Designing an antibody Fv against a bacterial plasmid stabilization system protein

The site on this bacterial plasmid stabilization system protein poses a mixed chemical problem. Aromatic rings, leucines and prolines lie among histidines, arginines and a glutamate, largely on loops. A binder has to cover the nonpolar surfaces while leaving the polar groups with either water or a suitable partner.

Target sequence: MKVRFLTLAQQELDDAVAWYNEQTTGLGQEFLDELDRVVRRAVTFPMSCPEIEPGVHRCLLARFPYGLIYGVDRETIVVVAVAHLHREPRYWVGRI

Starting design: VH: EVTLKESGPALVKPTQTLTLTCTFSGFEFKNPALGLGWIRQPPGKALEWLANIRPNDEKFYNPSLKNRLTISKDTSKNQVVLTMTNMDPVDTATYYCARLYHNVLMVWGQGTMVTVSS VL: DIQMTQSPSSLSASVGDRVTITCLASEDIDLALAWYQQKPGKAPKLLIYAASFLHSGVPSRFSGSGSGTDYTLTISSLQPEDFATYYCQQDYSYPWTFGGGTKVEIK

Structure prediction before any mutation:
């Protein structure tokens, strides 16, 4: 399985890393490390994370209040959002 | 160090317009995940969310106060301004400014008490 | 509008007690829940967000749990400085709404 981040999802990732680095040195790297683990889980077991809408799954990060929102397109995991749990529900729907 | 300070009149007469200013420091209001918002609390009562604004000028208002609220910002002065029209004694409350990270009210100002009476 | 119902509205407790406060949302709010502590004459202070995430500087005796519509704040061993009013709040949908508060008083 290949992984592709939508442009807006990549921006959300970069913004979260920057935010956590502003809070504590090195915390942005910890966020990125956990996000990478969640992405690898989605690649290995695409259907294991809860389906929140038809064809769209959410994997929660354990240590950070974020979810990885993705769909599967052929052999590609398409990351639609790196979503903070305190964002409006379905704010990413227009990206798909 | 992030700071938020509310300022405005302590006393307002019924029907007048209230203007409150939140002056902030210790951060730039540029990160799209940030916001600034207003919450009020009548004496001895629960908190009520009023409005918030994002760096891109996106604005949200409590519909129960429809057409009475206007939120705006002046980033050159590090200020967010709330205007509330047609004040009534029931609007007597402490008014708080808060900084959001996404929708979380992470940091609160000390609040400013506004009394509406004749 | 999503209504937030806290219970109890008040309670009396002794130092060292375990205290549990519940918050019921009228609709599923999908973990978009925060807890605040407020002492008389002071601004609210964020304790917990995303239902279970402890805000920086908050003592570990505070914890949050729940999902869907049912959420709980727990103080494992009440301290003298914990006598305050506690509020839950949802930001799942506009307008954002707060619970009515739970006043925790010394017995």
């Amino acid at each position: 399985m290949k992984v592709r981040f939508l442009t807006l999802a990549q921006q959300e990732l970069d913004d979260a890393v920057a935010w956590y680095n502003e809070q504590t040195t090195g915390l942005g790297q910890e966020f990125l490390d956990e996000l990478d683990r969640v992405v690898r889980r989605a690649v290995t077991f695409p259907m294991s994370c809860p389906e929140i809408e038809p064809g769209v799954h959410r994997c929660l990060l354990a240590r950070f209040p974020y979810g990885l929102i993705y769909g599967v397109d052929r052999e590609t995991i398409v990351v639609v959002a790196v979503a903070h749990l305190h964002r409006e529900p379905r704010y990413w729907v227009g990206r798909i | 160090e992030v700071t938020l300070k509310e300022s405005g009149p302590a006393l307002v007469k019924p029907t007048q317009t209230l203007t409150l200013t939140c002056t902030f420091s210790g951060f730039e209001f540029k990160n799209p995940a940030l916001g600034l918002g207003w919450i009020r609390q009548p004496p001895g009562k629960a908190l009520e969310w009023l409005a918030n604004i994002r760096p891109n000028d996106e604005k949200f208002y409590n519909p129960s106060l429809k057409n009475r609220l206007t939120i705006s910002k002046d980033t050159s002065k590090n200020q967010v301004v709330l205007t509330m029209t047609n004040m009534d004694p029931v609007d007597t409350a402490t008014y708080y400014c808060a900084r959001l990270y996404h929708n979380v009210l992470m940091v609160w100002g000390q609040g400013t008490m506004v009394t509406v009476s004749s | 509008d999503i209504q937030m119902t806290q219970s109890p509205s008040s309670l009396s407790a002794s130092v060292g007690d375990r205290v549990t406060i519940t918050c019921l949302a009228s609709e599923d709010i999908d973990l978009a829940l925060a807890w605040y502590q407020q002492k008389p004459g002071k601004a609210p202070k964020l304790l917990i967000y995303a239902a279970s995430f402890l805000h920086s500087g908050v003592p570990s005796r505070f914890s949050g749990s729940g999902s869907g519509t049912d959420y709980t704040l727990t103080i494992s061993s009440l301290q003298p400085e914990d006598f305050a009013t506690y509020y839950c709040q949802q930001d799942y949908s506009y307008p954002w709404t707060f619970g009515g508060g739970t006043k925790v008083e010394i017995k």

All structures and binding outcomes here are computed predictions, not measurements. Binder residues carry the label VH or VL, and unlabelled residues belong to the target. Numbering is sequential along each chain, not an antibody scheme.

In the starting model, VH L34 and VH Y101 rest against W19, while CDR-H3 and several VL residues gather around H86. VL F53 covers the stretch from R63 to P65, VL D30 pairs with R58, and CDR-L3 reaches E88 and P89. Each candidate is made from the best design so far and compared with it.

1. Q: Does VH P32K/VL L31I increase predicted binding, decrease it or leave it unchanged? A: It decreases it greatly, so the starting design stays. Beforehand, VH P32 in CDR-H1 grazes D15, and VL L31 in CDR-L1 lightly touches L60, L85 and H86. The candidate cannot be placed reliably on the target. Losing proline's rigidity or moving leucine's branch point could disturb a loop, but this pair does not separate the two effects.

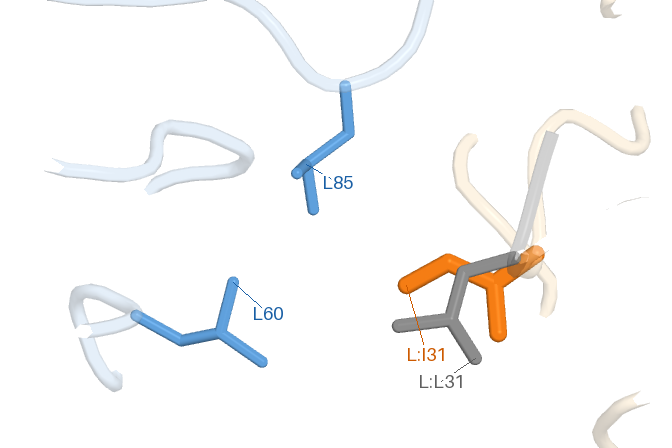
VL L31I near target L60 and L85, with the old side chain gray, the new one orange and target residues blue. Throughout, dashed lines are the polar contacts of just the one model drawn; some don't hold up in repeat predictions, and the text doesn't count them.

2. Q: Would VL Y49H be preferred over the best design so far for engaging the target? A: Yes, it is predicted to bind better, and the edit is kept. This framework tyrosine, just before CDR-L2, lies against P65 and H86, whereas histidine keeps only the P65 contact. A lost contact does not itself explain a gain, though the smaller ring may ease crowding around H86.

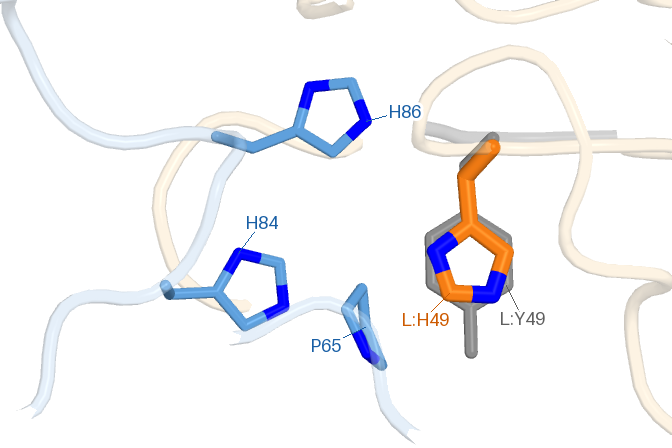
VL Y49H with target P65, H84 and H86.

3. Q: Does predicted binding rise after VH N31S? A: No, it stays about flat, and the edit is not kept. The CDR-H1 asparagine only brushes W19, and serine makes no lasting contact. Exchanging small polar residues at this edge of the interface seems to matter little.

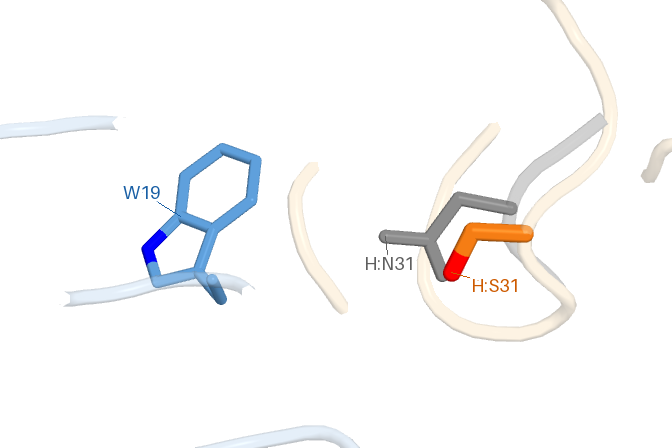
VH N31S with target W19.

4. Q: Is modelled binding increased, decreased or unchanged by VH H102N/VL D91Y? A: Sharply decreased, and both edits are dropped. VH H102 in CDR-H3 sits against H84 and R87, while VL D91 in CDR-L3 touches H86 and hydrogen-bonds to it. No trustworthy arrangement emerges for the candidate. Asparagine may give up useful ring packing, or tyrosine may crowd H86, but neither edit is tested alone.

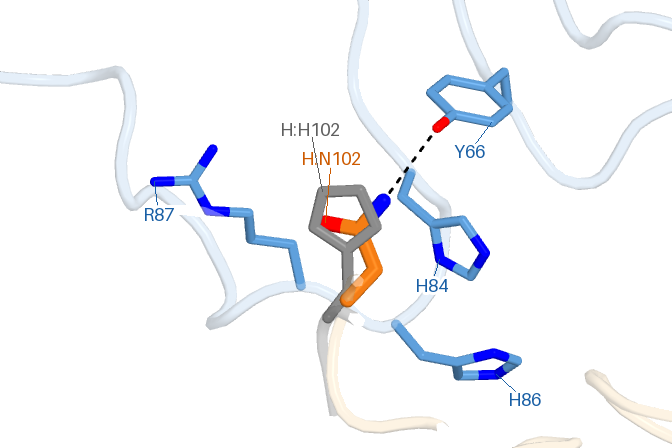
VH H102N with target Y66, H84, H86 and R87.

5. Q: Would VH Y101R be favored over the best design so far? A: No, the two are predicted to bind about equally, so tyrosine stays. At this CDR-H3 position, tyrosine contacts W19 and H84 and hydrogen-bonds to Y66. Arginine preserves the W19 and Y66 interactions, plausibly because it also offers a flat surface and hydrogen-bond donors. The H84 contact goes, as do the packing of VH L34 against W19 and the hydrogen bond from VL Y94 to E88, at little apparent net cost.

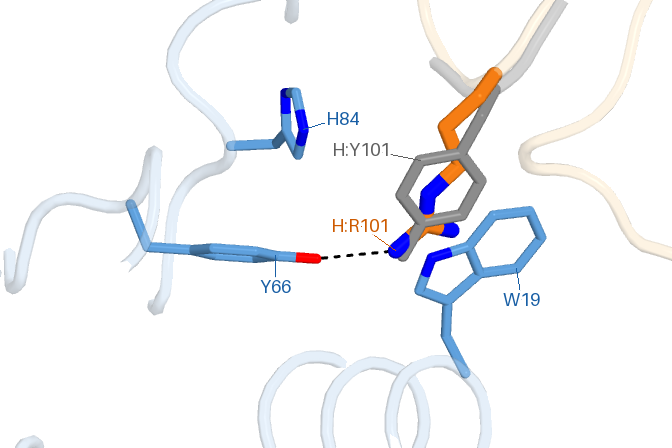
VH Y101R with target W19, Y66 and H84.

6. Q: Is binding expected to rise after VL L31Q? A: No, it is predicted to fall steeply, and leucine stays. Its light contacts with L60, L85 and H86 give way to a complex too uncertain to interpret. A polar amide probably suits the two target leucines poorly. This single edit shows that a position can matter even when its contacts look marginal.

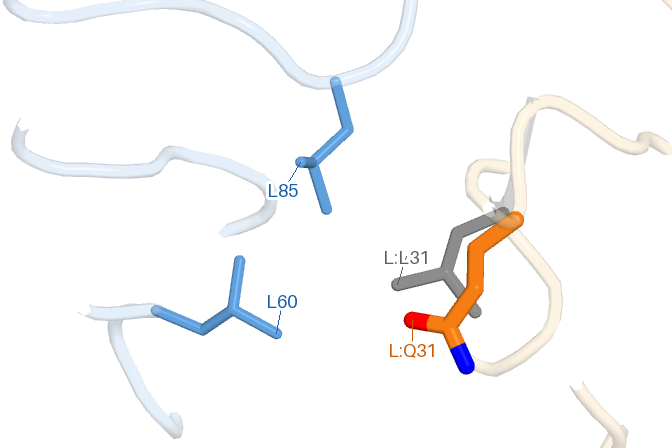
VL L31Q, laid onto the earlier design's pose, with target L60 and L85.

7. Q: Does VH Y101G raise predicted binding, lower it or leave it unchanged? A: It lowers it greatly, and the edit is rejected. Glycine has no side chain to meet W19 and H84 or to hydrogen-bond with Y66, and the Fv finds no dependable placement. Since arginine is tolerated, the likely need is a long side chain that reaches W19 and Y66. Glycine may also loosen CDR-H3.

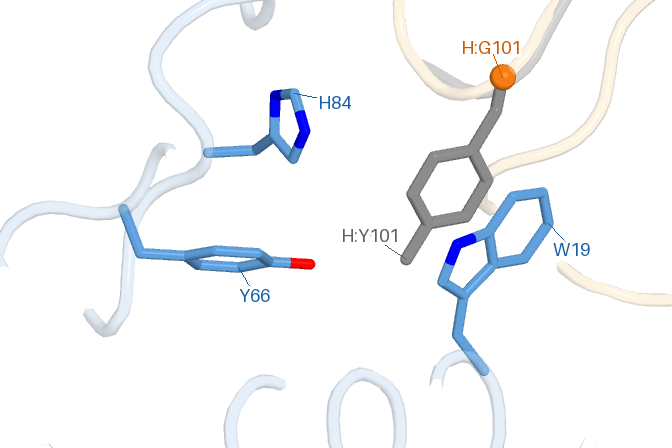
VH Y101G with target W19, Y66 and H84.

8. Q: Would VL A50K be preferred for engaging the target? A: No, the best design so far is predicted to bind far better, and it stays. This CDR-L2 alanine nestles against P65 and L85 while its backbone hydrogen-bonds to H86. With lysine, the binding geometry is unresolved. Such a close backbone approach probably leaves no room for a long, charged side chain.

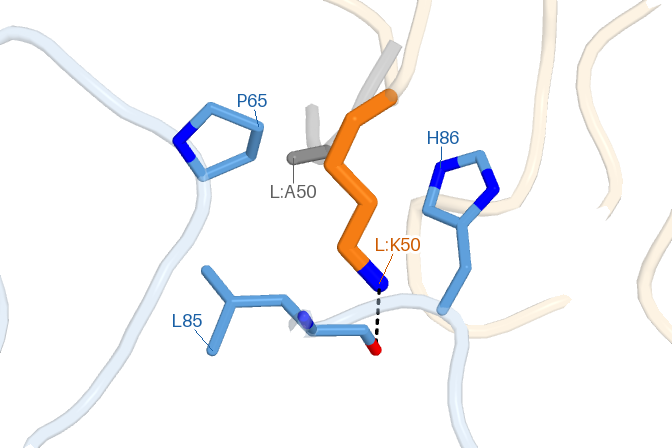
VL A50K with target P65, L85 and H86.

9. Q: Does computed binding rise after VL D91S? A: Yes, it rises, and the edit joins VL Y49H. Serine keeps a hydrogen bond to H86 without aspartate's packing, and VL A32 now settles against H86. Elsewhere, VH Y101 loses its H84 contact, VH N103 its backbone-to-backbone hydrogen bond with H86, and VL Y94 its hydrogen bond to E88. A gain despite these losses suggests that a small, neutral partner suits H86 better than a carboxylate, which is costly to remove from water.

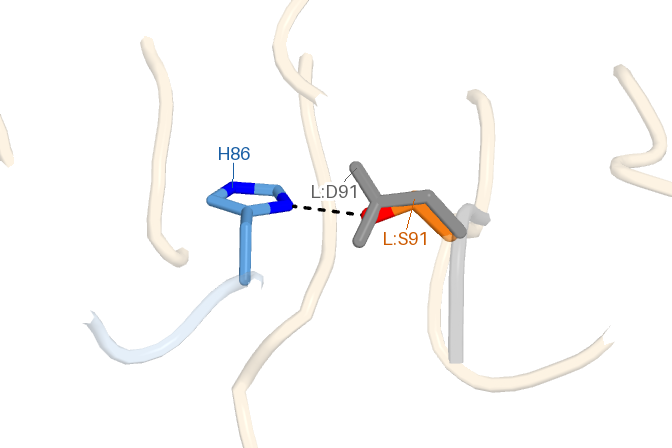
VL D91S with target H86.

10. Q: Is predicted binding increased, decreased or unchanged by VL F53W? A: Greatly decreased, so phenylalanine stays. From CDR-L2, its ring lies along A62, R63, F64 and P65, whereas the tryptophan candidate yields no credible complex. Both residues are aromatic, but the larger indole may not fit the contour of this target loop.

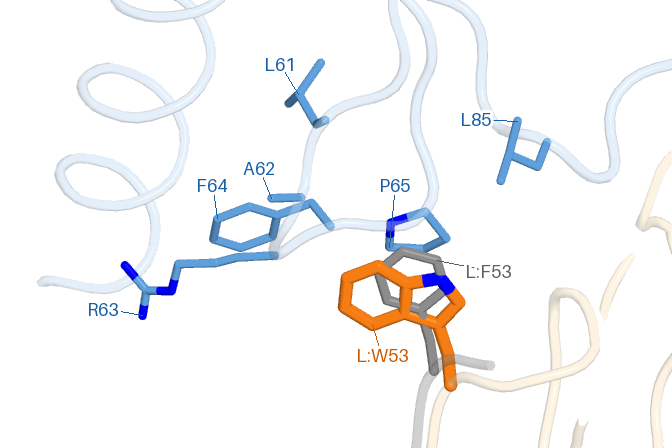
VL F53W with target L61, A62, R63, F64, P65 and L85.

11. Q: Would VH R54K/VL L31I be chosen over the best design so far? A: No, its predicted binding is far weaker, and neither edit is kept. In CDR-H2, lysine turns arginine's faint contact with E88 into a salt bridge. VL I31 still skims L60, L85 and H86 but no longer R58, and VL A32 stops packing against H86. Suspicion falls on VL L31I, since every candidate replacing that leucine fares badly, although this edit is not isolated. A new salt bridge does not guarantee a better design.

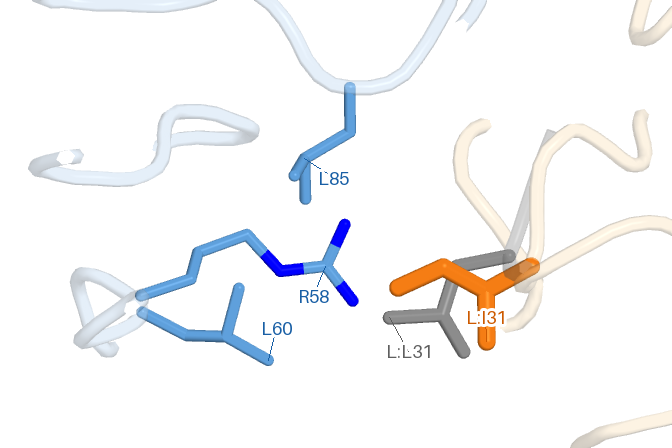
VL L31I with target R58, L60 and L85.

12. Q: Does modelled binding rise after VH H102P/VL S91R? A: No, it falls a long way, and both edits are discarded. They replace the histidine lying against H84 and R87 and the serine bonded to H86, and the new contacts cannot be assigned reliably. Proline could distort CDR-H3, and arginine could overfill the space beside H86. Either or both may be responsible.

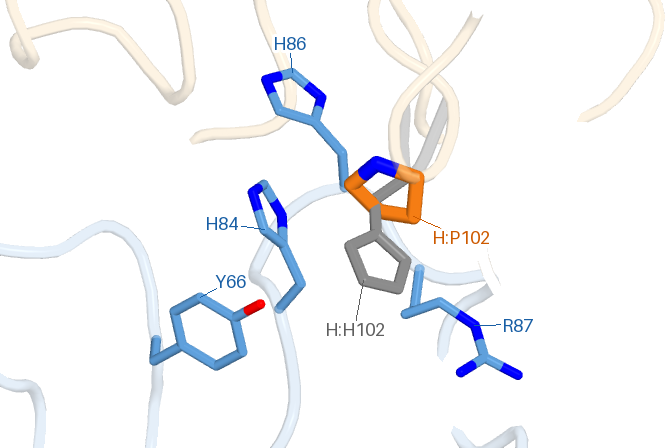
VH H102P with target Y66, H84, H86 and R87.

13. Q: Does VL L33F/VL Y94R increase predicted binding, decrease it or leave it unchanged? A: It increases it, and both edits are carried forward. In CDR-L3, VL Y94 only grazes E88, whereas arginine forms a salt bridge with it. VL position 33 in CDR-L1 has slight contact with H86 before and after, while VH N103 and VL A32 lose their packing against H86. Charge pairing is the more visible explanation, but neither edit can take the credit alone.

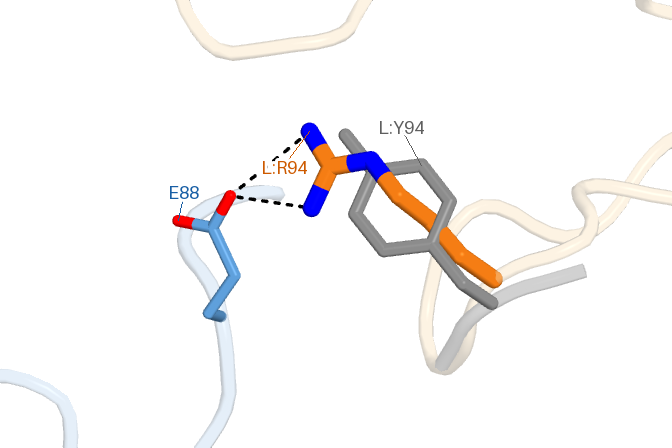
VL Y94R with target E88.

14. Q: Would VL Y92I be preferred over the best design so far? A: No, it is predicted to bind less well, so tyrosine stays. Both side chains at this CDR-L3 position rest against P89, so the contacts alone do not explain the loss. Aromatic faces often stack well on proline rings, and a branched aliphatic group may be a poorer match.

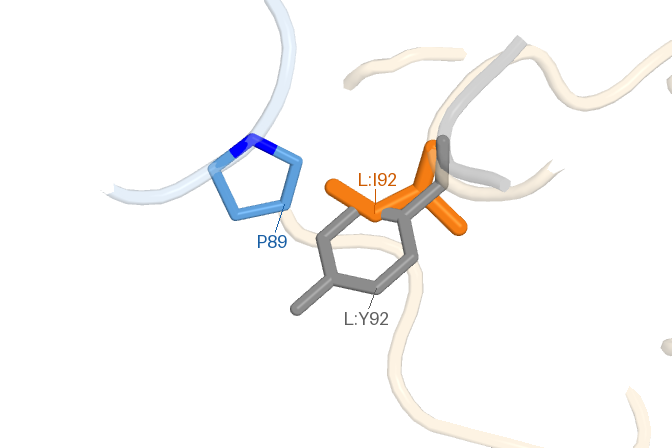
VL Y92I with target P89.

15. Q: Does predicted binding rise after VL A34Q? A: No, it drops sharply, and alanine is retained. This residue at the end of CDR-L1 only just reaches H86, and the glutamine candidate has no well-defined position on the target. The longer side chain may crowd H86 or disturb the nearby junction of VH and VL.

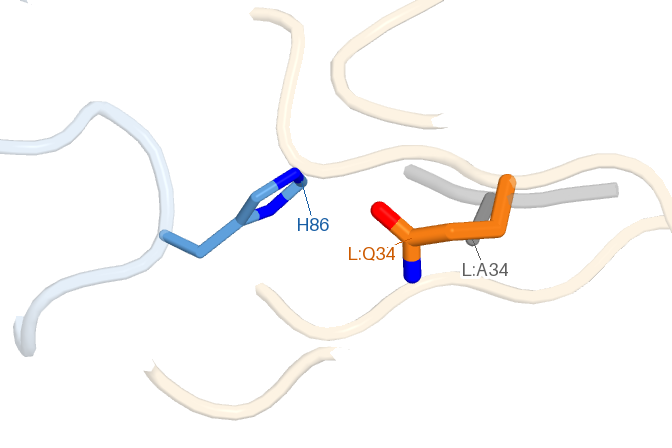
VL A34Q with target H86.

16. Q: Is computed binding increased, decreased or unchanged by VH P32H? A: Essentially unchanged, and the edit is left out. Proline has no persistent target contact at this stage, while histidine touches and hydrogen-bonds to both Q11 and D15. VH N31 also gains packing against D15 and a hydrogen bond to its backbone, and VH M106 meets W19. The extra contacts bring no evident benefit, perhaps because they only repay the cost of displacing water and losing proline's rigidity.

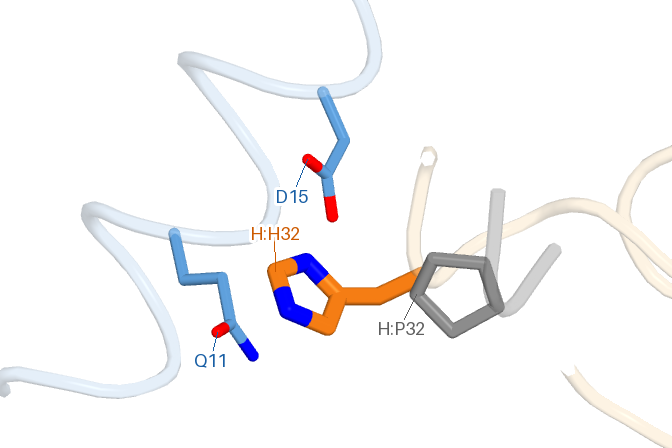
VH P32H with target Q11 and D15.

17. Q: Would VL Y92W be favored for engaging the target? A: No, neither design is predicted to bind clearly better, and tyrosine remains. Tryptophan lies against P89 as tyrosine does. Together with the isoleucine result, this suggests that an aromatic face is useful here and that a larger one adds little.

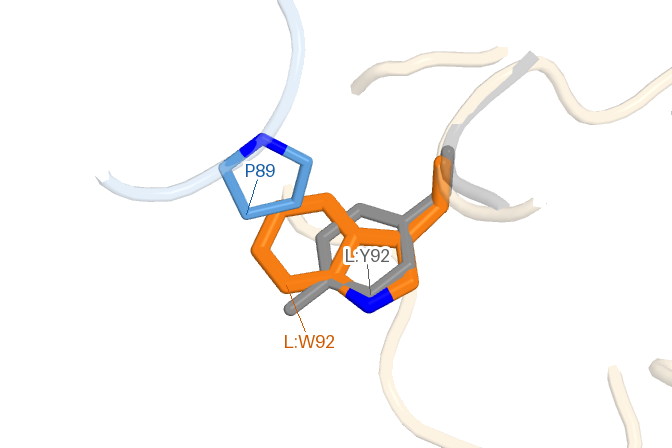
VL Y92W with target P89.

18. Q: Does modelled binding rise after VL S93N? A: No, it holds roughly level, and serine stays. This CDR-L3 serine has no stable contact with the target, and asparagine merely brushes P89. Neither small polar side chain appears to contribute much.

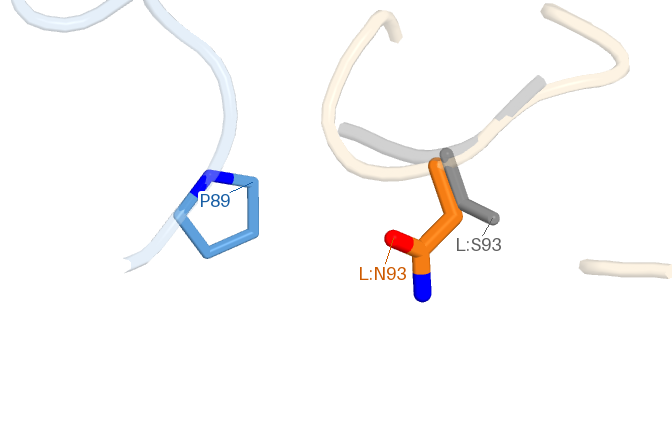
VL S93N with target P89.

The overall best design is candidate 13, which carries VL Y49H, VL D91S and VL L33F/VL Y94R with VH unchanged. It is predicted to bind far better than the starting design, and its interface is modelled with confidence.

Final design: VH: EVTLKESGPALVKPTQTLTLTCTFSGFEFKNPALGLGWIRQPPGKALEWLANIRPNDEKFYNPSLKNRLTISKDTSKNQVVLTMTNMDPVDTATYYCARLYHNVLMVWGQGTMVTVSS VL: DIQMTQSPSSLSASVGDRVTITCLASEDIDLAFAWYQQKPGKAPKLLIHAASFLHSGVPSRFSGSGSGTDYTLTISSLQPEDFATYYCQQSYSRPWTFGGGTKVEIK

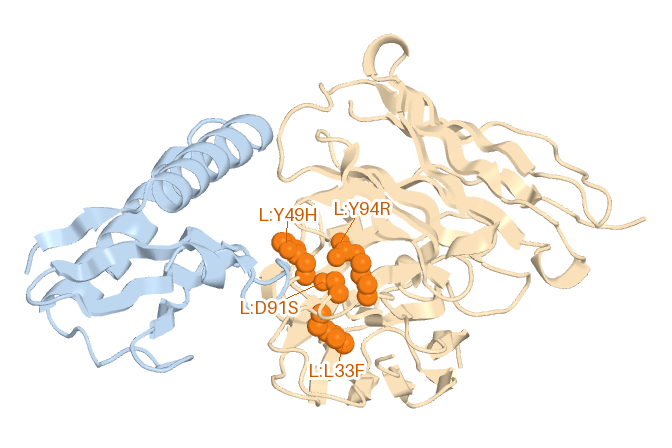
The whole final complex, with the target pale blue, the binder pale orange and side chains that differ from the start as orange spheres.

The predictions favor a binder that surrounds H86 with compact side chains. VL A50 and VL S91 hydrogen-bond to it, the alanine through its backbone, while VH V104 lies against it and VH N103 bonds to its backbone. Nearby, they favor histidine over tyrosine at VL 49, alanine at VL 34, and leucine at VL 31 beside L60 and L85.

Around this center, the favored design uses rings to cover the target: VL F53 along A62 to P65, VH H102 against H84 and R87, and tyrosine or tryptophan at VL 92 against P89. VH 101 appears to need a side chain that reaches both W19 and Y66, as tyrosine and arginine do, and VH L34 adds nonpolar cover for W19. Complementary charges complete the interface, with VL D30 opposite R58 and both VL R94 and VH R54 opposite E88.

The predictions argue against long side chains at VL 34 and VL 50, glutamine at VL 31, tryptophan at VL 53, isoleucine at VL 92 and glycine at VH 101. Isoleucine at VL 31, bulky residues at VL 91 and replacements for VH H102 also look unfavorable, though that evidence comes only from paired edits. Overall, they favor matching size and chemistry around H86 and E88 over adding contacts at the rim.